Biochemist: What is the starting design, and how does it sit on its target, a subtilase-type protease inhibitor from Streptomyces?

Target: MIISTVARRLAAASLTAAALAAPLLMSPTAHADSPESTLFLTVSGSENTWIRGIALQCPATSQGHHPKAAEACAALDEAGGDVDRLPGNPHLCPLIYDPVTVTAKGMYDGDTVDWQRTYPNACAMEAAAGPVFEF

Starting minibinder, 69 residues: MFKINLKEVSFEEFVDTMGEIAKEEPPDVSVVEEGGEIFIFVAEDEDAEKFRERFEEELRKVRERRRRQ

Predicted complex (target, then binder):
Amino acid sequence: MIISTVARRLAAASLTAAALAAPLLMSPTAHADSPESTLFLTVSGSENTWIRGIALQCPATSQGHHPKAAEACAALDEAGGDVDRLPGNPHLCPLIYDPVTVTAKGMYDGDTVDWQRTYPNACAMEAAAGPVFEF
Amino acid sequence: MFKINLKEVSFEEFVDTMGEIAKEEPPDVSVVEEGGEIFIFVAEDEDAEKFRERFEEELRKVRERRRRQ
């Protein structure tokens, strides 16, 4: 009886194999490690009469603009990312009330950071906090 | 250069927004305030427009979160 023919085409089998093999050739996206710490820092005077701000990346890179980035990163590491534990740069200060507020917001060592402190004057701030806010 | 009017964006909103930006990528900027305006200096003018758009996007998110509370 009939010898025809119909069949055809089958490379279909290779279709399935190729599709499955493609996943083996595609690596999952490996995440490059982000910087461990990225903070936006501000220093401001009373009633925000002046404001300065800068980014800090830790560990420090040559592309950052913080003028004391390496020292600031070392101080934060010593403090475990806690601004209240910064070693500072102790020195004598006048007893003038001209308050300065500092903020640090972003990420430190994978944790969200949201700090704010007010010091009685800039000298006291520098003595207590050291290089982190000296920009 | 990009500037922000402190009558339109509060200091708290500004620092929160900058903190959100820093969580993803530290901004390559420096900031000075004068006369109730914050001046944000970006390394190149072309990057300033991109930074402005990013800031406004993150500011909207910050404002939305505050409304949900």
């Amino acid at each position: 009886m009939i010898i025809s023919t119909v069949a055809r085409r089958l490379a279909a089998a290779s279709l399935t194999a190729a599709a499955l093999a493609a996943p083996l050739l595609m690596s999952p996206t490996a995440h490059a490690d982000s910087p461990e710490s990225t903070l936006f820092l501000t220093v401001s005077g009373s009633e925000n009469t002046w404001i300065r701000g800068i980014a800090l990346q830790c560990p420090a890179t040559s592309q950052g603009h913080h003028p004391k980035a390496a020292e600031a990163c070392a101080a934060l590491d010593e403090a475990g990312g806690d601004v209240d534990r910064l070693p500072g740069n102790p020195h004598l200060c006048p007893l003038i009330y001209d308050p300065v507020t500092v903020t640090a917001k972003g990420m430190y060592d994978g944790d969200t950071v949201d700090w704010q402190r007010t010091y009685p004057n800039a000298c006291a701030m520098e003595a207590a906090a050291g290089p982190v806010f000296e920009f | 250069m990009f500037k922000i009017n402190l009558k339109e964006v509060s200091f708290e909103e500004f620092v929160d927004t900058m903190g959100e930006i820093a969580k993803e990528e530290p901004p390559d900027v420096s900031v000075v305030e004068e006369g109730g305006e914050i001046f944000i200096f970006v390394a190149e003018d072309e990057d300033a427009e991109k930074f402005r758009e990013r800031f406004e996007e993150e500011l909207r998110k910050v404002r939305e979160r505050r409304r949900r509370q």

Structural biologist: All the structures and binding outcomes here are computed, not measured. The binder's second strand pairs with a target strand, V31 and E33 making backbone hydrogen bonds to target G53 and I51. Its first helix lies across the sheet, with F14 and M18 against target F40 and D16 in a salt bridge with target K105. The loop between helix and strand reaches target T38, A55, Q57 and H65.

Biochemist: The first step is F14→Y + V31→Y. Both original residues rest on target F40, and V31 also meets target G53.

Structural biologist: That gives a large predicted loss, with no reliable placement of the binder. Tyrosine adds a hydroxyl at 14 and considerable bulk at 31, so either may crowd target F40.

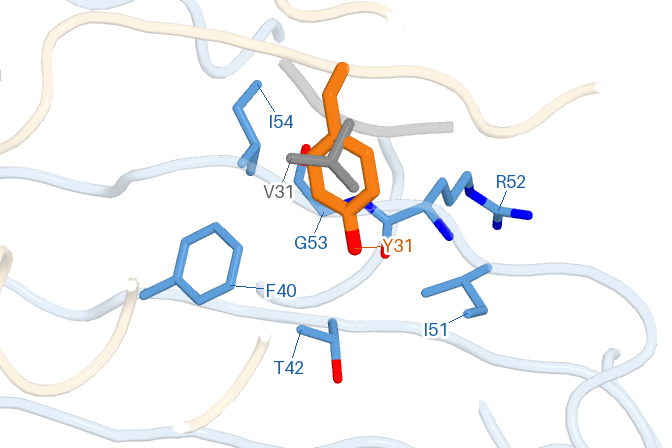
V31→Y near target F40 and G53, with the old side chain gray, the new one orange and target residues blue. Dashes in these pictures mark polar contacts in a single prediction; the text goes by what most predictions agree on, which may be fewer bonds.

Biochemist: What about M18→W + V31→Y? M18 also leans on target F40.

Structural biologist: The predicted loss is again large, and the pose uncertain. Two big rings may not fit where a flexible methionine and a compact valine sit.

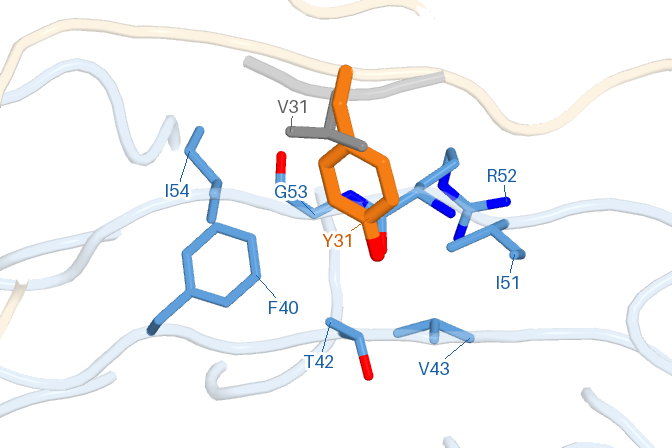
V31→Y, laid onto the earlier design's pose, near target F40, I51 and G53.

Biochemist: And M18→G + I38→Q? Unlike M18, I38 in the binder's third strand has no lasting target contact.

Structural biologist: A large predicted loss, without a dependable pose. Glycine removes the side chain covering target F40 and tends to loosen helices, while glutamine might disturb the binder's own packing.

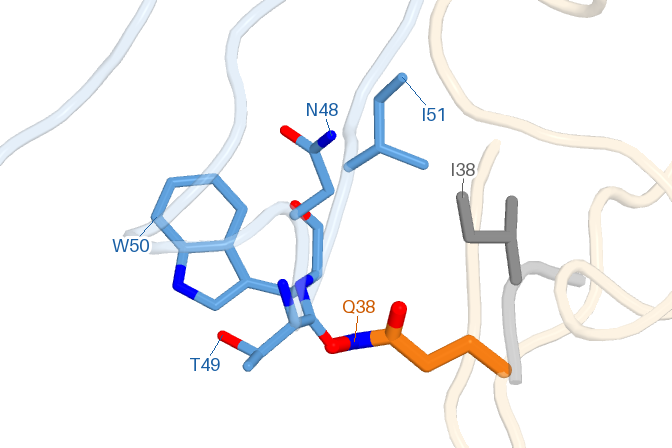
I38→Q near target N48, W50 and I51.

Biochemist: M18→A + D28→E changes that contact with target F40 and a loop residue hydrogen bonded to target H65.

Structural biologist: It comes out as a predicted loss, with the binder's position unresolved. Alanine suits a helix but may not reach the ring, and glutamate's extra length could misplace the hydrogen bond.

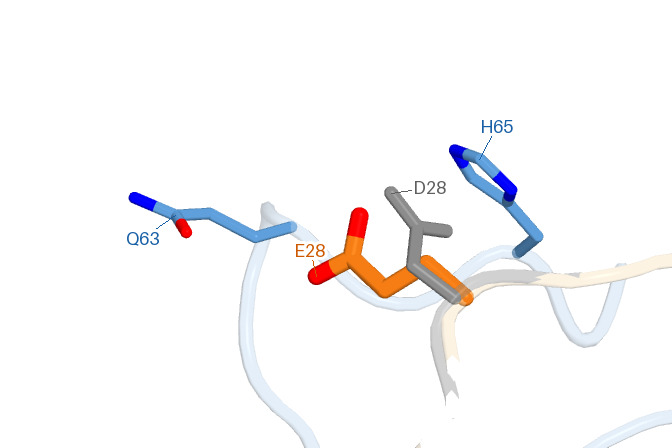
D28→E, laid onto the earlier design's pose, beside target Q63 and H65.

Biochemist: How does G19→E + E33→N fare? G19 grazes target F40, K105 and G106, while E33 pairs with and rests against target I51.

Structural biologist: The predicted loss is large, and no trustworthy pose emerges. Glycine may let the helix approach the sheet closely, and asparagine is a poor strand former, so either could be responsible.

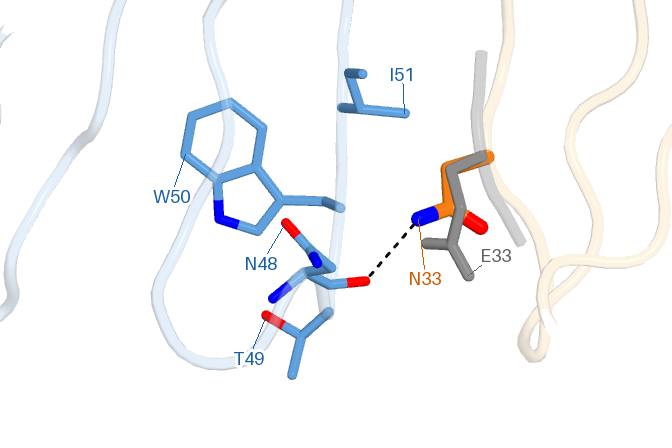
E33→N beside target N48, W50 and I51.

Biochemist: Next is F11→I + R66→Y. F11 touches target N48 and I51; R66, in the binder's second helix, has no regular target partner.

Structural biologist: Predicted binding is essentially unchanged, so the starting design stays. I11 keeps both contacts and Y66 makes none, suggesting that position 11 can manage without an aromatic ring.

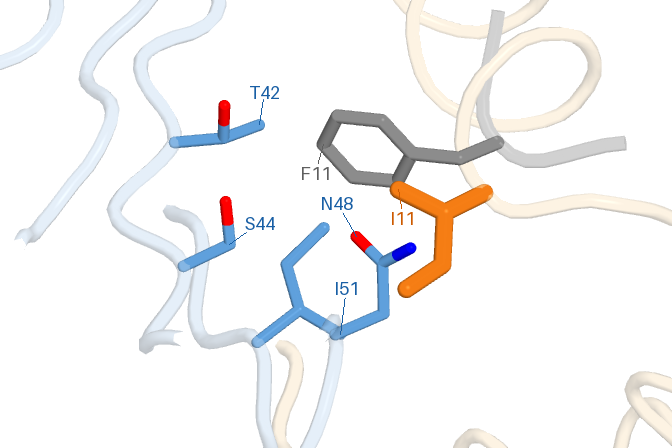
F11→I near target T42, N48 and I51.

Biochemist: What of D28→L + V29→I? D28 bonds to target H65, and V29 only brushes target I54 and A55.

Structural biologist: A predicted loss, leaving the pose in doubt. Leucine's side chain cannot make that hydrogen bond, though added bulk at 29 could also matter.

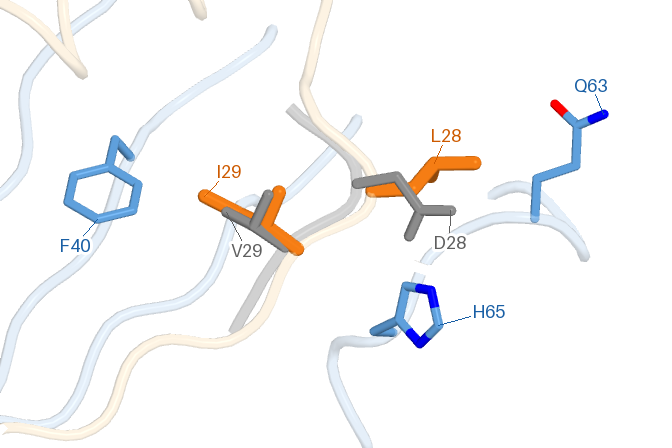
D28→L + V29→I with target F40, Q63 and H65.

Biochemist: Then M18→A + K23→Y, where M18 meets target F40 and K23 lies along target G106 and M107?

Structural biologist: This pair brings a large predicted loss and no convincing placement. Alanine probably thins the hydrophobic contact, and a rigid tyrosine may follow the surface less easily than lysine.

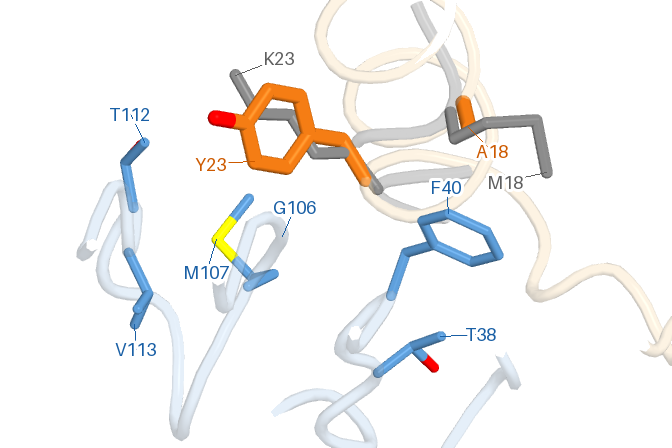
M18→A + K23→Y near target F40, G106 and M107.

Biochemist: M18→W + D28→E returns to the residues touching target F40 and H65.

Structural biologist: The result is a large predicted loss, with no settled pose. It fares worse than M18→A + D28→E, so alongside E28, excess bulk at 18 seems costlier than a short side chain.

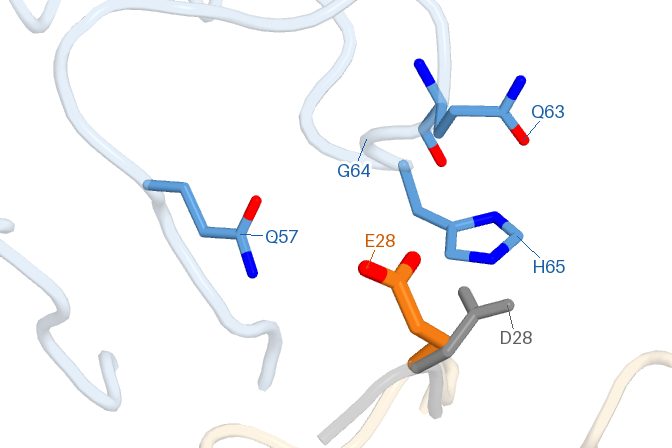
D28→E near target Q57, Q63 and H65.

Biochemist: And M18→H + K23→T, at the contacts with target F40, G106 and M107?

Structural biologist: Another large predicted loss, and the binder cannot be placed reliably. Histidine is more polar than methionine, while threonine is shorter than lysine and less comfortable in a helix; both might weaken the packing.

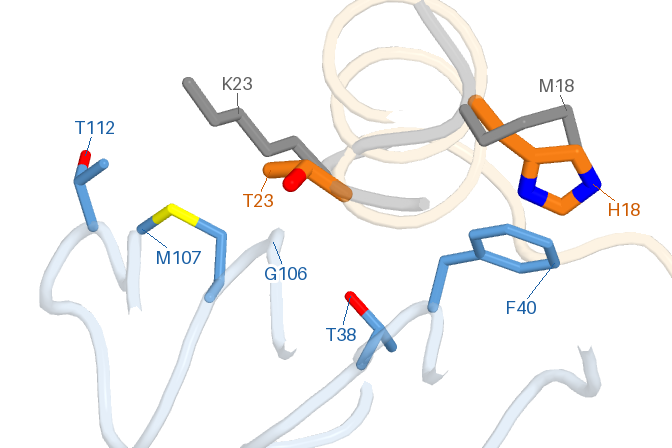
M18→H + K23→T, laid onto the earlier design's pose, near target F40, G106 and M107.

Biochemist: What happens with F11→Y + G19→R? F11 sits on target N48 and I51, and G19 skims target F40, K105 and G106.

Structural biologist: A large loss is predicted, with the pose unclear. Both steps replacing G19 lose despite introducing opposite charges, which hints at a lack of room, although each carries a second substitution.

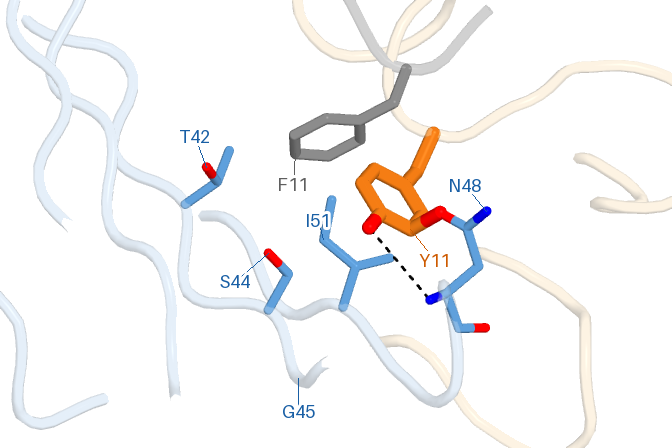
F11→Y near target T42, S44, N48 and I51.

Biochemist: Now K23→R + E44→D. K23 contacts target G106 and M107, while binder E44 is a loop residue without a stable target contact.

Structural biologist: The prediction stays about level, and neither is kept. R23 retains the packing and adds hydrogen bonds to the backbone of target G106 and V113; D44 finds no partner. The added bonds bring no evident benefit here.

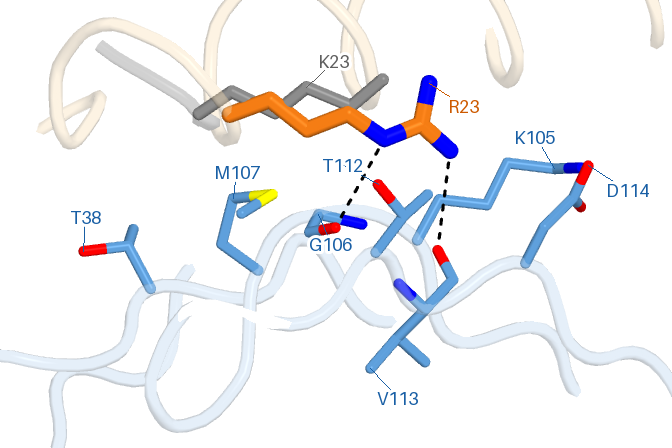
K23→R beside target G106, M107 and V113.

Biochemist: How about K23→R + P26→R? Besides the lysine on target G106 and M107, that replaces a loop proline resting on target T38 and Q57.

Structural biologist: A large predicted gain makes this the best design so far. R26 forms a salt bridge with target E36, and R23 extends its packing to target T112. Binder P27 gains a backbone hydrogen bond to target Q57, though D28 loses its bond to target H65. Given the previous step, I suspect R26, through charge pairing or a resettled loop, but the arginines may work together.

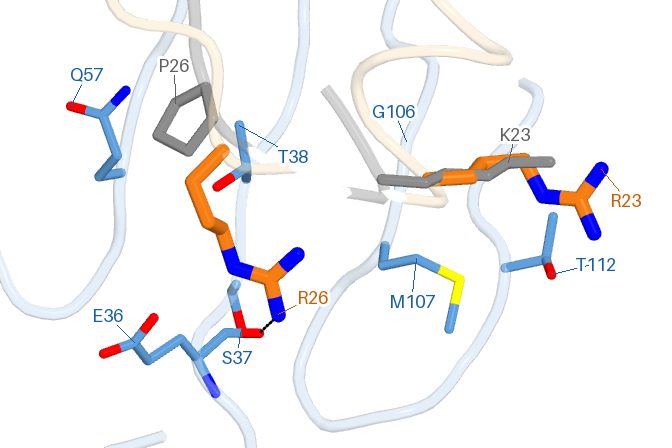
K23→R + P26→R with target E36, T38, Q57, M107 and T112.

Biochemist: From that design, what does R23→H + V32→Y do? R23 lies on target G106, M107 and T112, and V32 hardly reaches target I51.

Structural biologist: It produces a predicted loss. H23 keeps those contacts and even hydrogen bonds to target T112, while Y32 remains marginal, so the contacts do not explain the result.

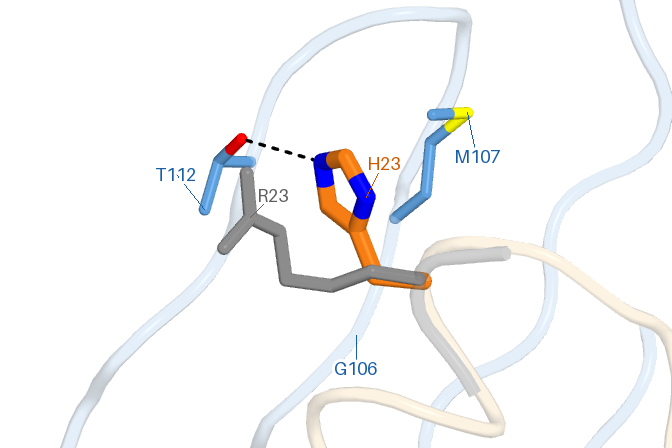
R23→H beside target G106, M107 and T112.

Biochemist: And F11→I + P27→I? F11 now touches target T42, N48 and I51; P27 touches target T38 and bonds through its backbone to target Q57.

Structural biologist: There is no appreciable predicted change, so neither carries forward. I11 gives up target T42, while I27 keeps the backbone bond and shifts onto target F40 and A55. Both positions may tolerate another hydrophobic residue, or the effects may cancel.

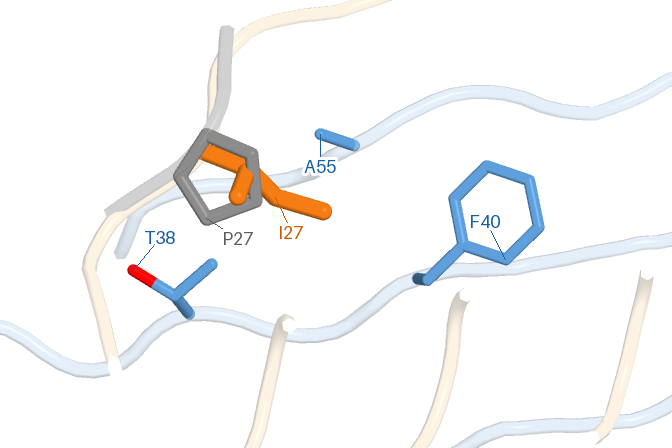
P27→I near target T38, F40 and A55.

Biochemist: Next comes R26→P + D28→N. R26 pairs with target E36, and D28 only grazes the region around target H65.

Structural biologist: Against the best design so far, that is a large predicted loss. P26 rests on target P35, T38 and Q57, and N28 bonds to target H65, but the salt bridge disappears. So do P27's contacts with target T38 and Q57, and V29's with target F40. This strengthens the case for R26 without isolating it.

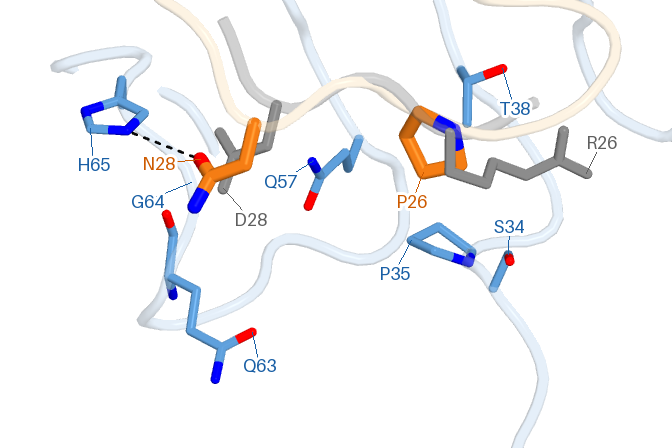
R26→P + D28→N near target P35, T38, Q57 and H65.

Biochemist: What about M18→I + V31→I? Both old side chains touch target F40, and V31 pairs with target G53.

Structural biologist: The predicted loss is large. Both isoleucines still touch target F40, and I31 keeps the backbone pairing and adds target R52. Those contacts offer no explanation, though side-chain shape may matter here beyond hydrophobicity.

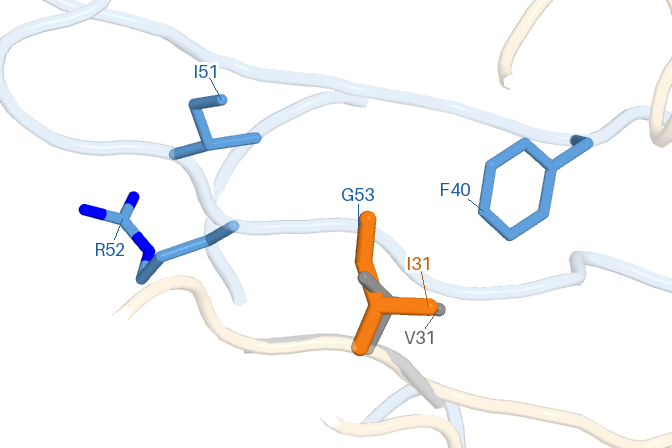
V31→I among target F40, I51, R52 and G53.

Biochemist: And I4→V + E33→Q? I4, in the binder's first strand, has no consistent target contact; E33 lies against target I51 and pairs with its backbone.

Structural biologist: This yields a predicted gain, and both substitutions are kept. Q33 preserves those contacts and adds a hydrogen bond to the backbone of target N48, plausibly because an amide can donate where a carboxylate cannot. Elsewhere, R23 bonds to the backbone of target G106 and V113, and D28 regains target H65. V4 stays off the interface but could contribute indirectly.

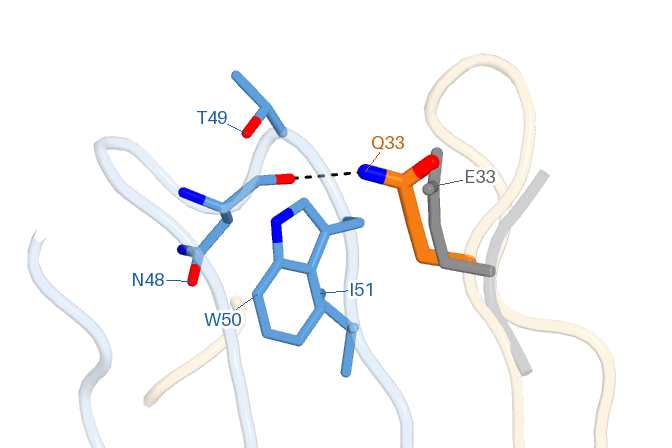
E33→Q beside target N48, T49, W50 and I51.

Biochemist: Which design is best overall?

Structural biologist: The one carrying I4→V + K23→R + P26→R + E33→Q, a large predicted gain over the start, with a confidently modelled interface.

Its sequence: MFKVNLKEVSFEEFVDTMGEIAREERPDVSVVQEGGEIFIFVAEDEDAEKFRERFEEELRKVRERRRRQ

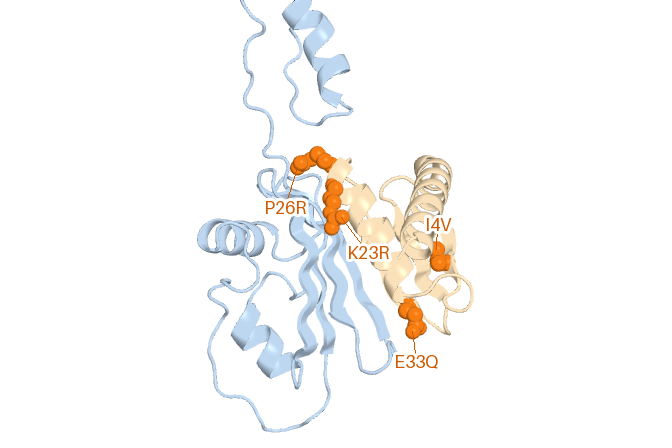
The final complex, with the target pale blue, the binder pale orange and side chains that differ from the start as orange spheres.

Biochemist: So what does this target want from a binder?

Structural biologist: The predictions favor a strand that extends the target's sheet, with binder V29, V31 and Q33 pairing with target A55, G53 and I51. They also favor hydrophobic cover for target F40 from F14, M18, V29 and V31. Binder positions 11 and 27 supply further nonpolar contact, and both appear to accept isoleucine.

Around that center, the favored residues are polar: D16 for target K105, D28 for target H65, and R23 and Q33 donating hydrogen bonds to the target's backbone. Arginine is favored at 26, although in the final model it bonds to the backbone of target P35 instead of pairing with target E36, so charge may be only part of its value.

The predictions argue against replacing M18, enlarging V31, putting long charged residues at G19 or returning proline to 26. Because substitutions come in pairs, each of those cautions remains an inference.